The target is DUF3077 domain-containing protein.

Target sequence: MKKITPNPPTTLFILAENIHPETLLIQASETLASLNAMTTDLAFELEGAHRHKLLAAQQLIVLGELLVERVLNTQPFTTHPPQP

Starting binder sequence: GPTFRFEVDVPDERPIEELLLIAYSFAKQLARTLGVDVTLRVRQEGDRYVFVLTAGGVEREFEIDAADLGNLPKVMDIVVDNEKAFHRRVLAQ

Computed backbone of the complex, before any changes:
């Protein structure tokens, strides 16, 4: 079954067989990084309660990035956010 | 490609973990978006946390008073506003 959708990771990439799990996680990380860039840009334009609500959402995005990165790197815990 | 360095010299990070995450997120995105090496350093000087952003010839330093940590909206605004100013300065080069 072939389906074309506007949603980023659900198209031909996800439907393809034999995709290495690491490749899927890298794509998820890039998707979350794109969301982080969008929320950063918007935070620069917002103020007050709207900005603070957006920053709360951004913290969840960053958490998602960190979780994916840990699986990709299989690194021990650190005392600060992961390095690039 | 561009690198991002994040260095924390704070004896106990727990009181500022949320703040570190926000500052990290913005600085990392600046490195990605601008295509330049960015360093974020955080240190503690008494009751103040000092954040230093560096990219090329641009440096931005700002402080968060430990007494203000209970007012998260205030400290988040300080971080975002300084990151925005830093981003504008790097672009102006």
């Amino acid at each position: 079954m072939k389906k074309i959708t506007p949603n980023p990771p659900t198209t031909l990439f996800i439907l393809a067989e034999n995709i290495h799990p690491e490749t899927l996680l890298i794509q998820a990380s890039e998707t979350l990084a794109s969301l982080n860039a969008m929320t950063t840009d918007l935070a620069f334009e917002l103020e007050g309660a709207h900005r603070h609500k957006l920053l709360a959402a951004q913290q969840l995005i960053v958490l998602g990035e960190l979780l994916v990165e840990r699986v990709l790197n299989t690194q021990p815990f650190t005392t600060h956010p992961p390095q690039p | 490609g561009p690198t991002f360095r994040f260095e924390v010299d704070v004896p106990d990070e727990r009181p500022i973990e949320e703040l570190l995450l926000i500052a990290y997120s913005f600085a990392k995105q600046l490195a990605r978006t601008l295509g330049v090496d960015v360093t974020l350093r955080v240190r503690q000087e008494g009751d103040r946390y000092v954040f230093v952003l560096t990219a090329g010839g641009v440096e931005r330093e700002f402080e968060i008073d430990a007494a203000d940590l209970g007012n998260l909206p205030k400290v988040m605004d300080i971080v975002v506003d300084n990151e925005k100013a830093f981003h504008r300065r790097v672009l102006a080069q």

All structures and binding effects described here are computed, and none has been measured.

## Step 1: E13A

Against the starting binder, E13A is predicted to bind about equally well. Binder position 13 lies in a loop, and neither glutamate nor alanine makes a lasting contact with the target, so the charge appears dispensable. The starting design remains the parent sequence, the best design so far and the basis for the next swap.

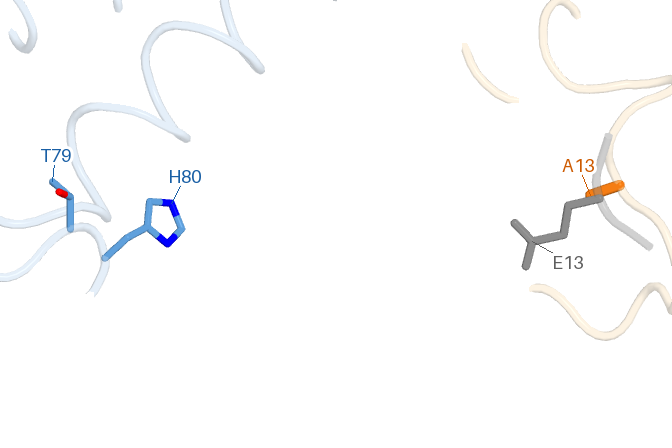
Binder swap E13A with target T79 and H80, showing the old side chain in gray, the new one in orange and target residues in blue. The close-ups each come from a single predicted structure, whose polar contacts are dashed; the text counts only contacts that most of the models share.

## Step 2: K84V

The K84V variant shows a large loss of predicted affinity. In the binder's helix 2, K84 lies against target F44 and hydrogen-bonds to its backbone. The variant cannot be placed reliably on the target. Lysine offers a long nonpolar stem ending in a hydrogen-bond donor, and valine probably fails because it has neither the reach nor the donor. K84 stays.

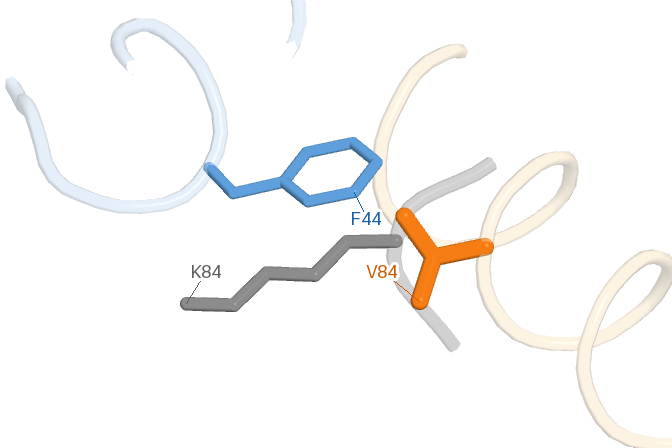
Binder swap K84V with target F44.

## Step 3: E13R+P73L+E83R

The net result of E13R+P73L+E83R is much poorer predicted binding. In the parent sequence, loop residue E13 has no stable contact, while in helix 2, P73 rests against target H52 and E83 grazes target F44. No dependable complex emerges for the variant. Leucine may fit less well than compact proline beside H52, but the two charge reversals could also contribute. All three swaps are dropped.

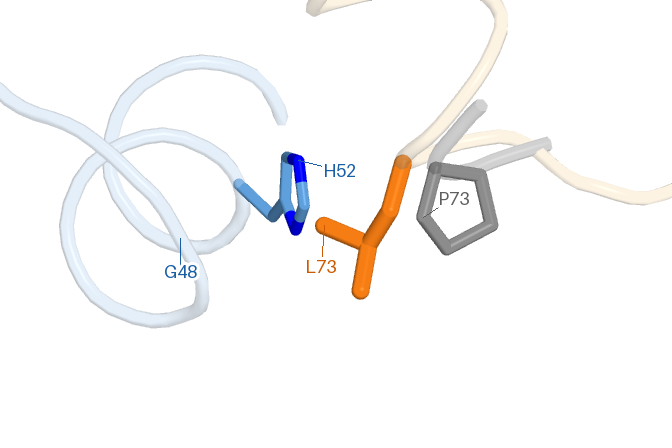
Binder swap P73L, overlaid on the parent's pose, with target G48 and H52.

## Step 4: I22T+Q29T

The computed affinity of I22T+Q29T is far higher than that of the parent sequence. Both positions are in binder helix 1. I22 only leans on target Q59, whereas T22 hydrogen-bonds to it, giving that polar amide a polar partner. Q29 contacts target N36 and A37, and the shorter T29 contacts A37 and T40, where its methyl group plausibly suits the small side chains.

Elsewhere, binder L21 gains target L63 and binder S25 gains target V62, while binder M76 loses target L55. The benefit cannot be divided between the two swaps, and both enter the parent sequence.

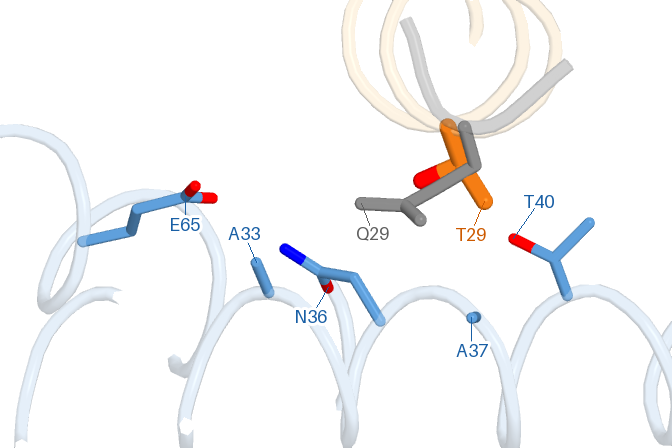
Binder swap Q29T with target A33, N36, A37, T40 and E65.

## Step 5: L21E+R32H+K84L

With L21E+R32H+K84L, the binder's hold on the target is expected to loosen greatly. In the parent sequence, helix 1 residue L21 contacts target Q59 and L63, and R32 in the same helix forms a salt bridge with target E30 and touches A33. The variant has no reliable bound arrangement.

Each swap could be costly: glutamate brings charge to a partly nonpolar site, histidine is shorter than arginine and mostly neutral, and leucine cannot make K84's hydrogen bond to the target F44 backbone. The last point agrees with K84V, though it is not isolated here. None is kept.

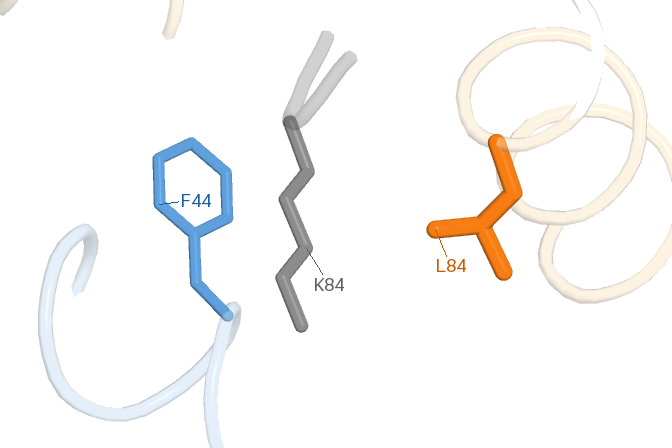
Binder swap K84L, overlaid on the parent's pose, with target F44.

## Step 6: F26R+V80A

Relative to the parent sequence, F26R+V80A is predicted to bind far more weakly. Binder F26, in helix 1, covers target T40, A43, F44 and L55. Binder V80, in helix 2, meets target F44, R51 and L55. The variant's position on the target is uncertain. Together the swaps put a charge into a largely hydrophobic patch and reduce its nonpolar cover, a likely reason for the loss. Both are discarded.

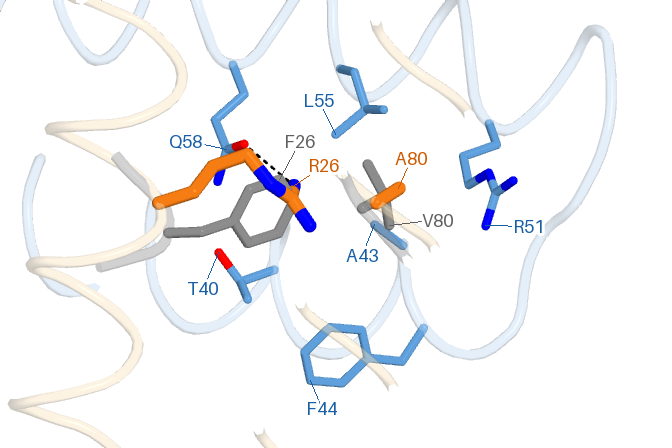
Binder swaps F26R and V80A with target T40, A43, F44, R51, L55 and Q58.

## Step 7: Y24I+S25Q+H87W

Y24I+S25Q+H87W brings a steep drop in predicted affinity. In binder helix 1, Y24 lies against target V62 and L66, while S25 hydrogen-bonds to target Q58 and touches V62. H87, in helix 2, contacts target F44. The variant yields no trustworthy complex. Losing the broad tyrosine ring or crowding positions 25 and 87 could each explain this. The parent sequence is unchanged.

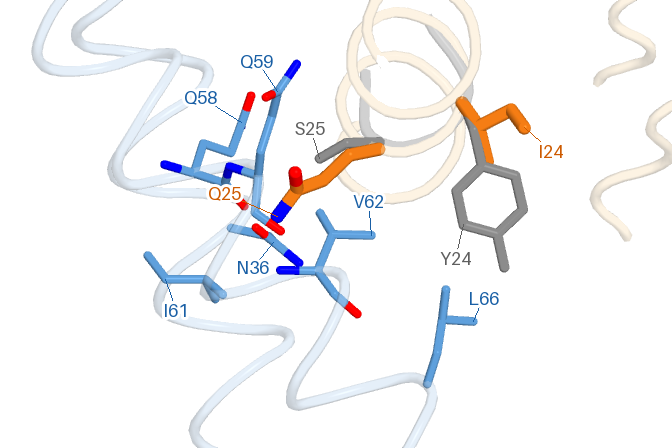
Binder swaps S25Q and Y24I, overlaid on the parent's pose, with target N36, Q58, Q59, I61, V62 and L66.

## Step 8: S25L

On balance, S25L gives poorer modelled binding. Leucine touches target N36, Q58 and V62 but gives up serine's hydrogen bond to Q58. Binder L21 also loses target L63, and binder F26 loses target A43. These neighboring losses suggest that the larger side chain keeps helix 1 from settling against the target. The swap is not retained.

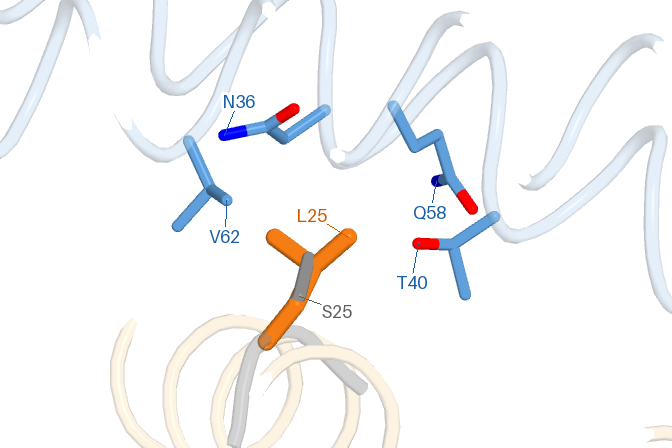
Binder swap S25L with target N36, T40, Q58 and V62.

## Step 9: T22M+T29N

The predicted affinity of T22M+T29N is lower than that of the parent sequence. M22 trades threonine's hydrogen bond to target Q59 for contact with target L55. N29 keeps target A37 but loses T40. Binder M76 regains target L55, yet the added nonpolar contact apparently does not make up for what the threonines supply. Both threonines stay.

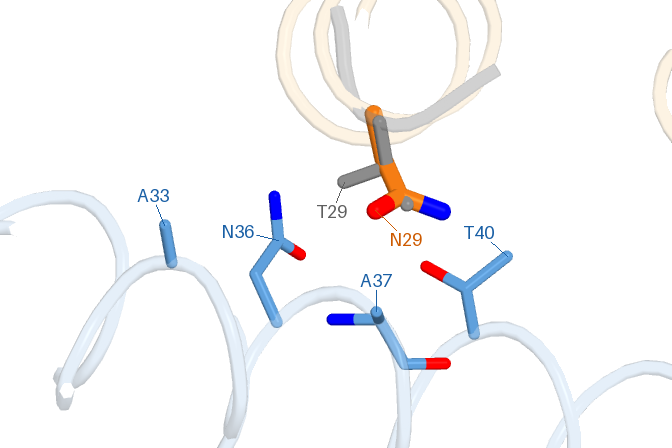
Binder swap T29N with target A33, N36, A37 and T40.

## Step 10: S25G

With S25G in place, the binder's hold is predicted to tighten. Glycine forfeits the hydrogen bond to target Q58 and only brushes T40 and V62, while binder E83 gains contact with target F44.

Glycine usually destabilizes a helix, but it can let two helices approach closely. Since leucine also removes the hydrogen bond and fares worse, space seems to matter more than that bond at position 25. S25G joins the parent sequence.

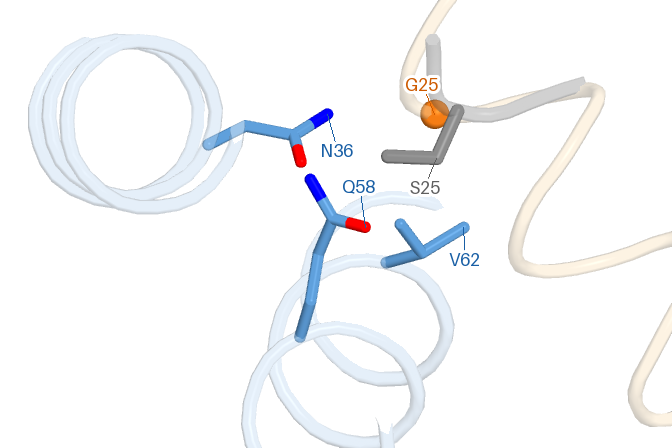
Binder swap S25G with target N36, Q58 and V62.

## Step 11: L21H+T29I

Compared with the parent sequence, L21H+T29I is computed to bind far more weakly. Binder L21 contacts target Q59, and binder T29 sits against target A37 and T40. No convincing placement is found for the variant. Histidine replaces a flexible nonpolar side chain with a polar ring, and isoleucine adds bulk while removing threonine's hydroxyl. Either may disturb the fit of helix 1, and neither is adopted.

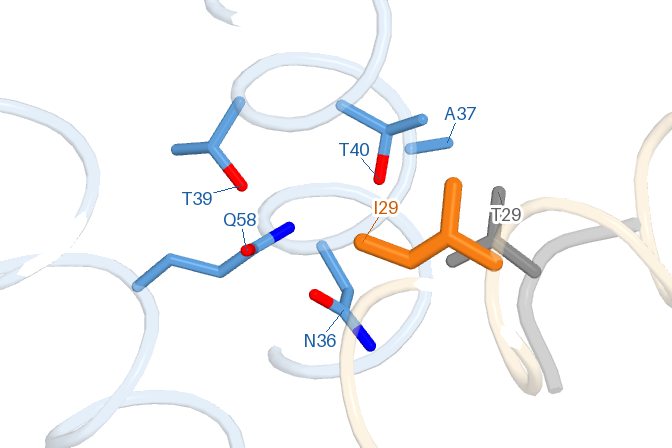
Binder swap T29I, overlaid on the parent's pose, with target N36, A37, T39, T40 and Q58.

## Step 12: E18Y

The E18Y variant loses predicted affinity. Binder E18, in helix 1, hydrogen-bonds through its backbone to target Q59 and also rests against it. Tyrosine preserves the backbone bond but loses the other contact, perhaps because its rigid ring cannot lie along Q59 as glutamate does. E18 stays.

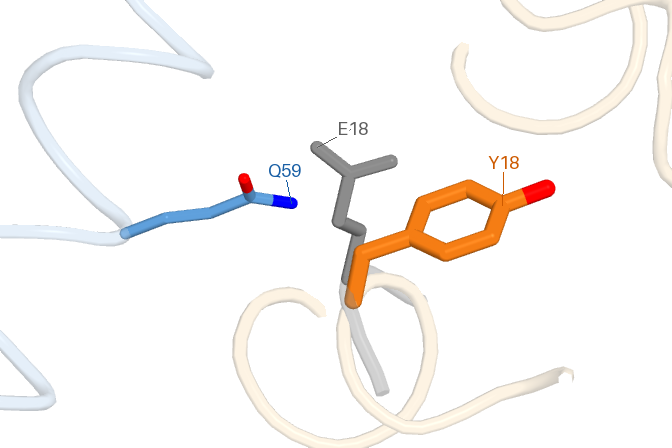
Binder swap E18Y with target Q59.

## Step 13: E18K+T22L+D77H

Overall, E18K+T22L+D77H gives much poorer predicted binding. Binder E18 and T22 both engage target Q59. Binder D77, in helix 2, forms a salt bridge with target R51 and lies against H52, hydrogen-bonding to it. The variant's binding mode is unresolved.

The swaps reverse the charge at 18, remove the hydroxyl at 22 and take an acidic partner away from R51. The loss plausibly reflects damage to both polar sites, although their shares are unknown. The set is dropped.

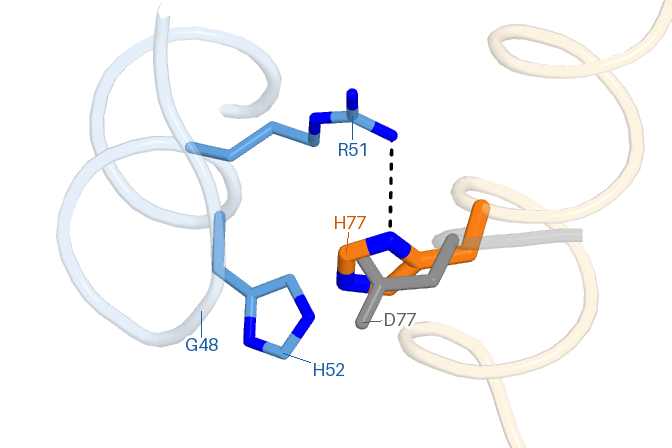
Binder swap D77H with target G48, R51 and H52.

## Step 14: F26I+L72R+H87Q

The modelled affinity of F26I+L72R+H87Q exceeds that of the parent sequence. I26 keeps target T40 and F44 but gives up phenylalanine's contacts with A43, L55 and Q58. Q87 touches target F44 as histidine does, and position 72, in helix 2, has no persistent target contact as either leucine or arginine.

Binder L30 now reaches target F44, and binder V80 reaches target A43. A smaller hydrophobic residue at 26 may let its neighbors close in, but no swap can be credited alone. All three enter the parent sequence.

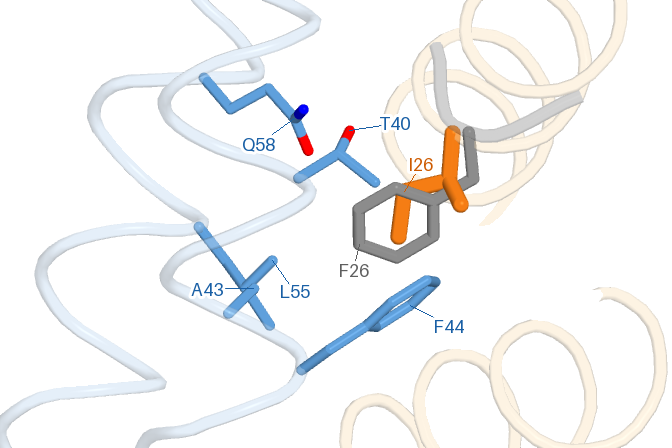
Binder swap F26I with target T40, A43, F44, L55 and Q58.

## Step 15: T29Y

Once T29Y is introduced, the binder's hold is expected to loosen sharply. T29 fits against target A37 and T40, whereas the tyrosine variant cannot be positioned with any certainty. The site probably has too little room for an aromatic ring, consistent with threonine faring best among the residues tried here. T29 stays.

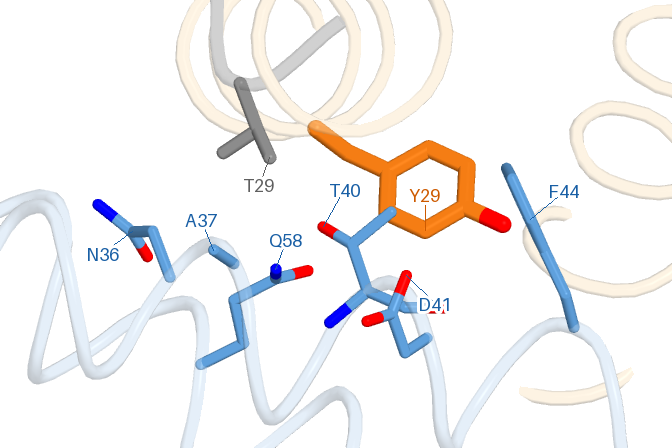
Binder swap T29Y, overlaid on the parent's pose, with target N36, A37, T40, D41, F44 and Q58.

## Step 16: V8L+Q87W

Against the parent sequence, V8L+Q87W is far weaker in predicted binding. V8, in the binder's first strand, touches target H80 and makes a backbone hydrogen bond to it. Binder Q87 contacts target F44. The variant lacks a credible bound structure.

Leucine is less suited to a strand than valine, and tryptophan may crowd F44. W87 also appears in step 7, but never alone, so its role remains uncertain. Neither swap is kept.

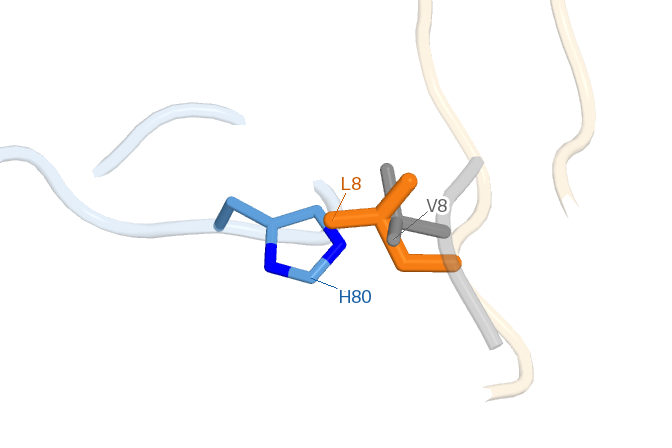
Binder swap V8L, overlaid on the parent's pose, with target H80.

## Step 17: V80W

V80W causes a large fall in computed affinity. Tryptophan contacts the same target residues as valine: A43, F44, R51 and L55. However, binder I26 loses target T40 and F44, and binder L30 loses F44.

New hydrogen bonds form from the binder G25 backbone to target N36 and from binder T29 to target N36 and T40, but they do not compensate. The large ring appears to displace helix 1 from the hydrophobic patch. V80 stays.

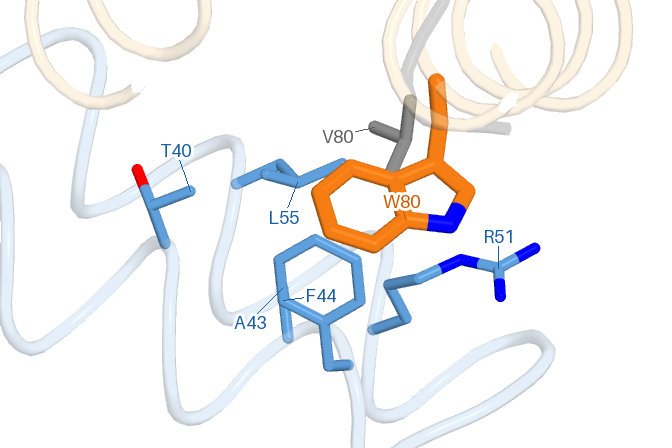
Binder swap V80W with target T40, A43, F44, R51 and L55.

## Step 18: F6W+E18S+V80E

Taken together, F6W+E18S+V80E gives much poorer predicted binding. F6, in the binder's first strand, lies against target F77 and makes a backbone hydrogen bond to T79, while W6 holds neither contact. S18 keeps only the backbone bond to target Q59. E80 retains valine's partners and adds a hydrogen bond to the target F44 backbone, but places a charge in mostly nonpolar surroundings.

The binder G25 backbone and T29 gain hydrogen bonds to target N36, and binder R32 gains one to the target A33 backbone, while binder L21 loses target L63. As with V80W, extra hydrogen bonds seem not to offset lost packing. The swaps are discarded.

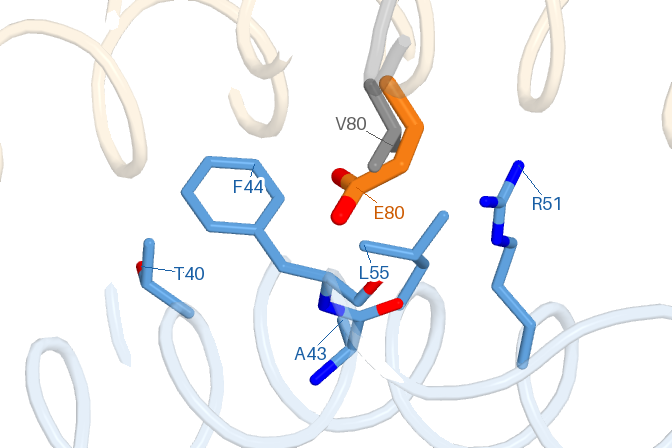
Binder swap V80E with target T40, A43, F44, R51 and L55.

## Final design

The best design is the one from step 14, carrying I22T+S25G+F26I+Q29T+L72R+H87Q. It is predicted to bind far better than the starting binder, and its interface is modelled with confidence.

Final binder sequence: GPTFRFEVDVPDERPIEELLLTAYGIAKTLARTLGVDVTLRVRQEGDRYVFVLTAGGVEREFEIDAADLGNRPKVMDIVVDNEKAFQRRVLAQ

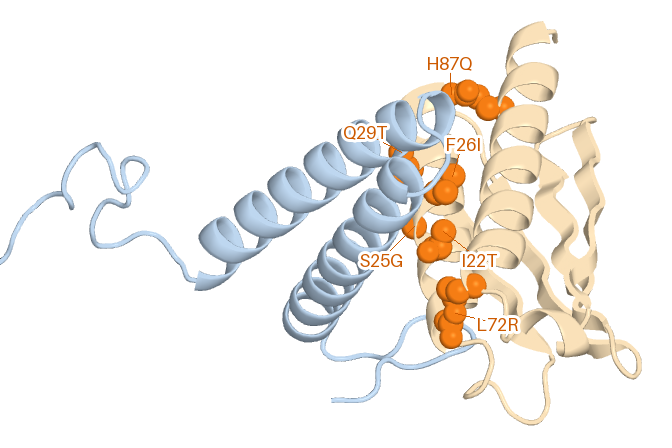
The whole final complex, with the target in pale blue, the binder in pale orange and side chains that differ from the start as orange spheres.

## What the target wants

The predictions favor moderately sized hydrophobic side chains around target F44, supplied by binder I26, L30 and V80. Binder K84 adds a long donor that reaches the F44 backbone, and Q87 flanks the same residue. Along helix 1, they favor glycine at 25, threonine at 29 against target A37 and T40, and threonine at 22 as a hydrogen-bond partner for target Q59, with E18 alongside.

The favored design also pairs charges, binder D77 and D81 with target R51 and binder K28 with target E65 and E69. Binder L21 and Y24 cover target L63, V62 and L66, binder P73 meets target H52, and binder F6 and V8 engage target F77, T79 and H80. These roles rest on modelled contacts or combined swaps, not on isolated tests.

The clearest changes to avoid are bulky side chains at binder positions 25, 29 and 80, a short nonpolar residue at 84 and tyrosine at 18. Combined swaps also argue against charge at 21, 26 or 80 and tryptophan at 6 or 87. Across this interface, the predictions favor a close fit over added bulk or hydrogen bonds gained at the expense of packing.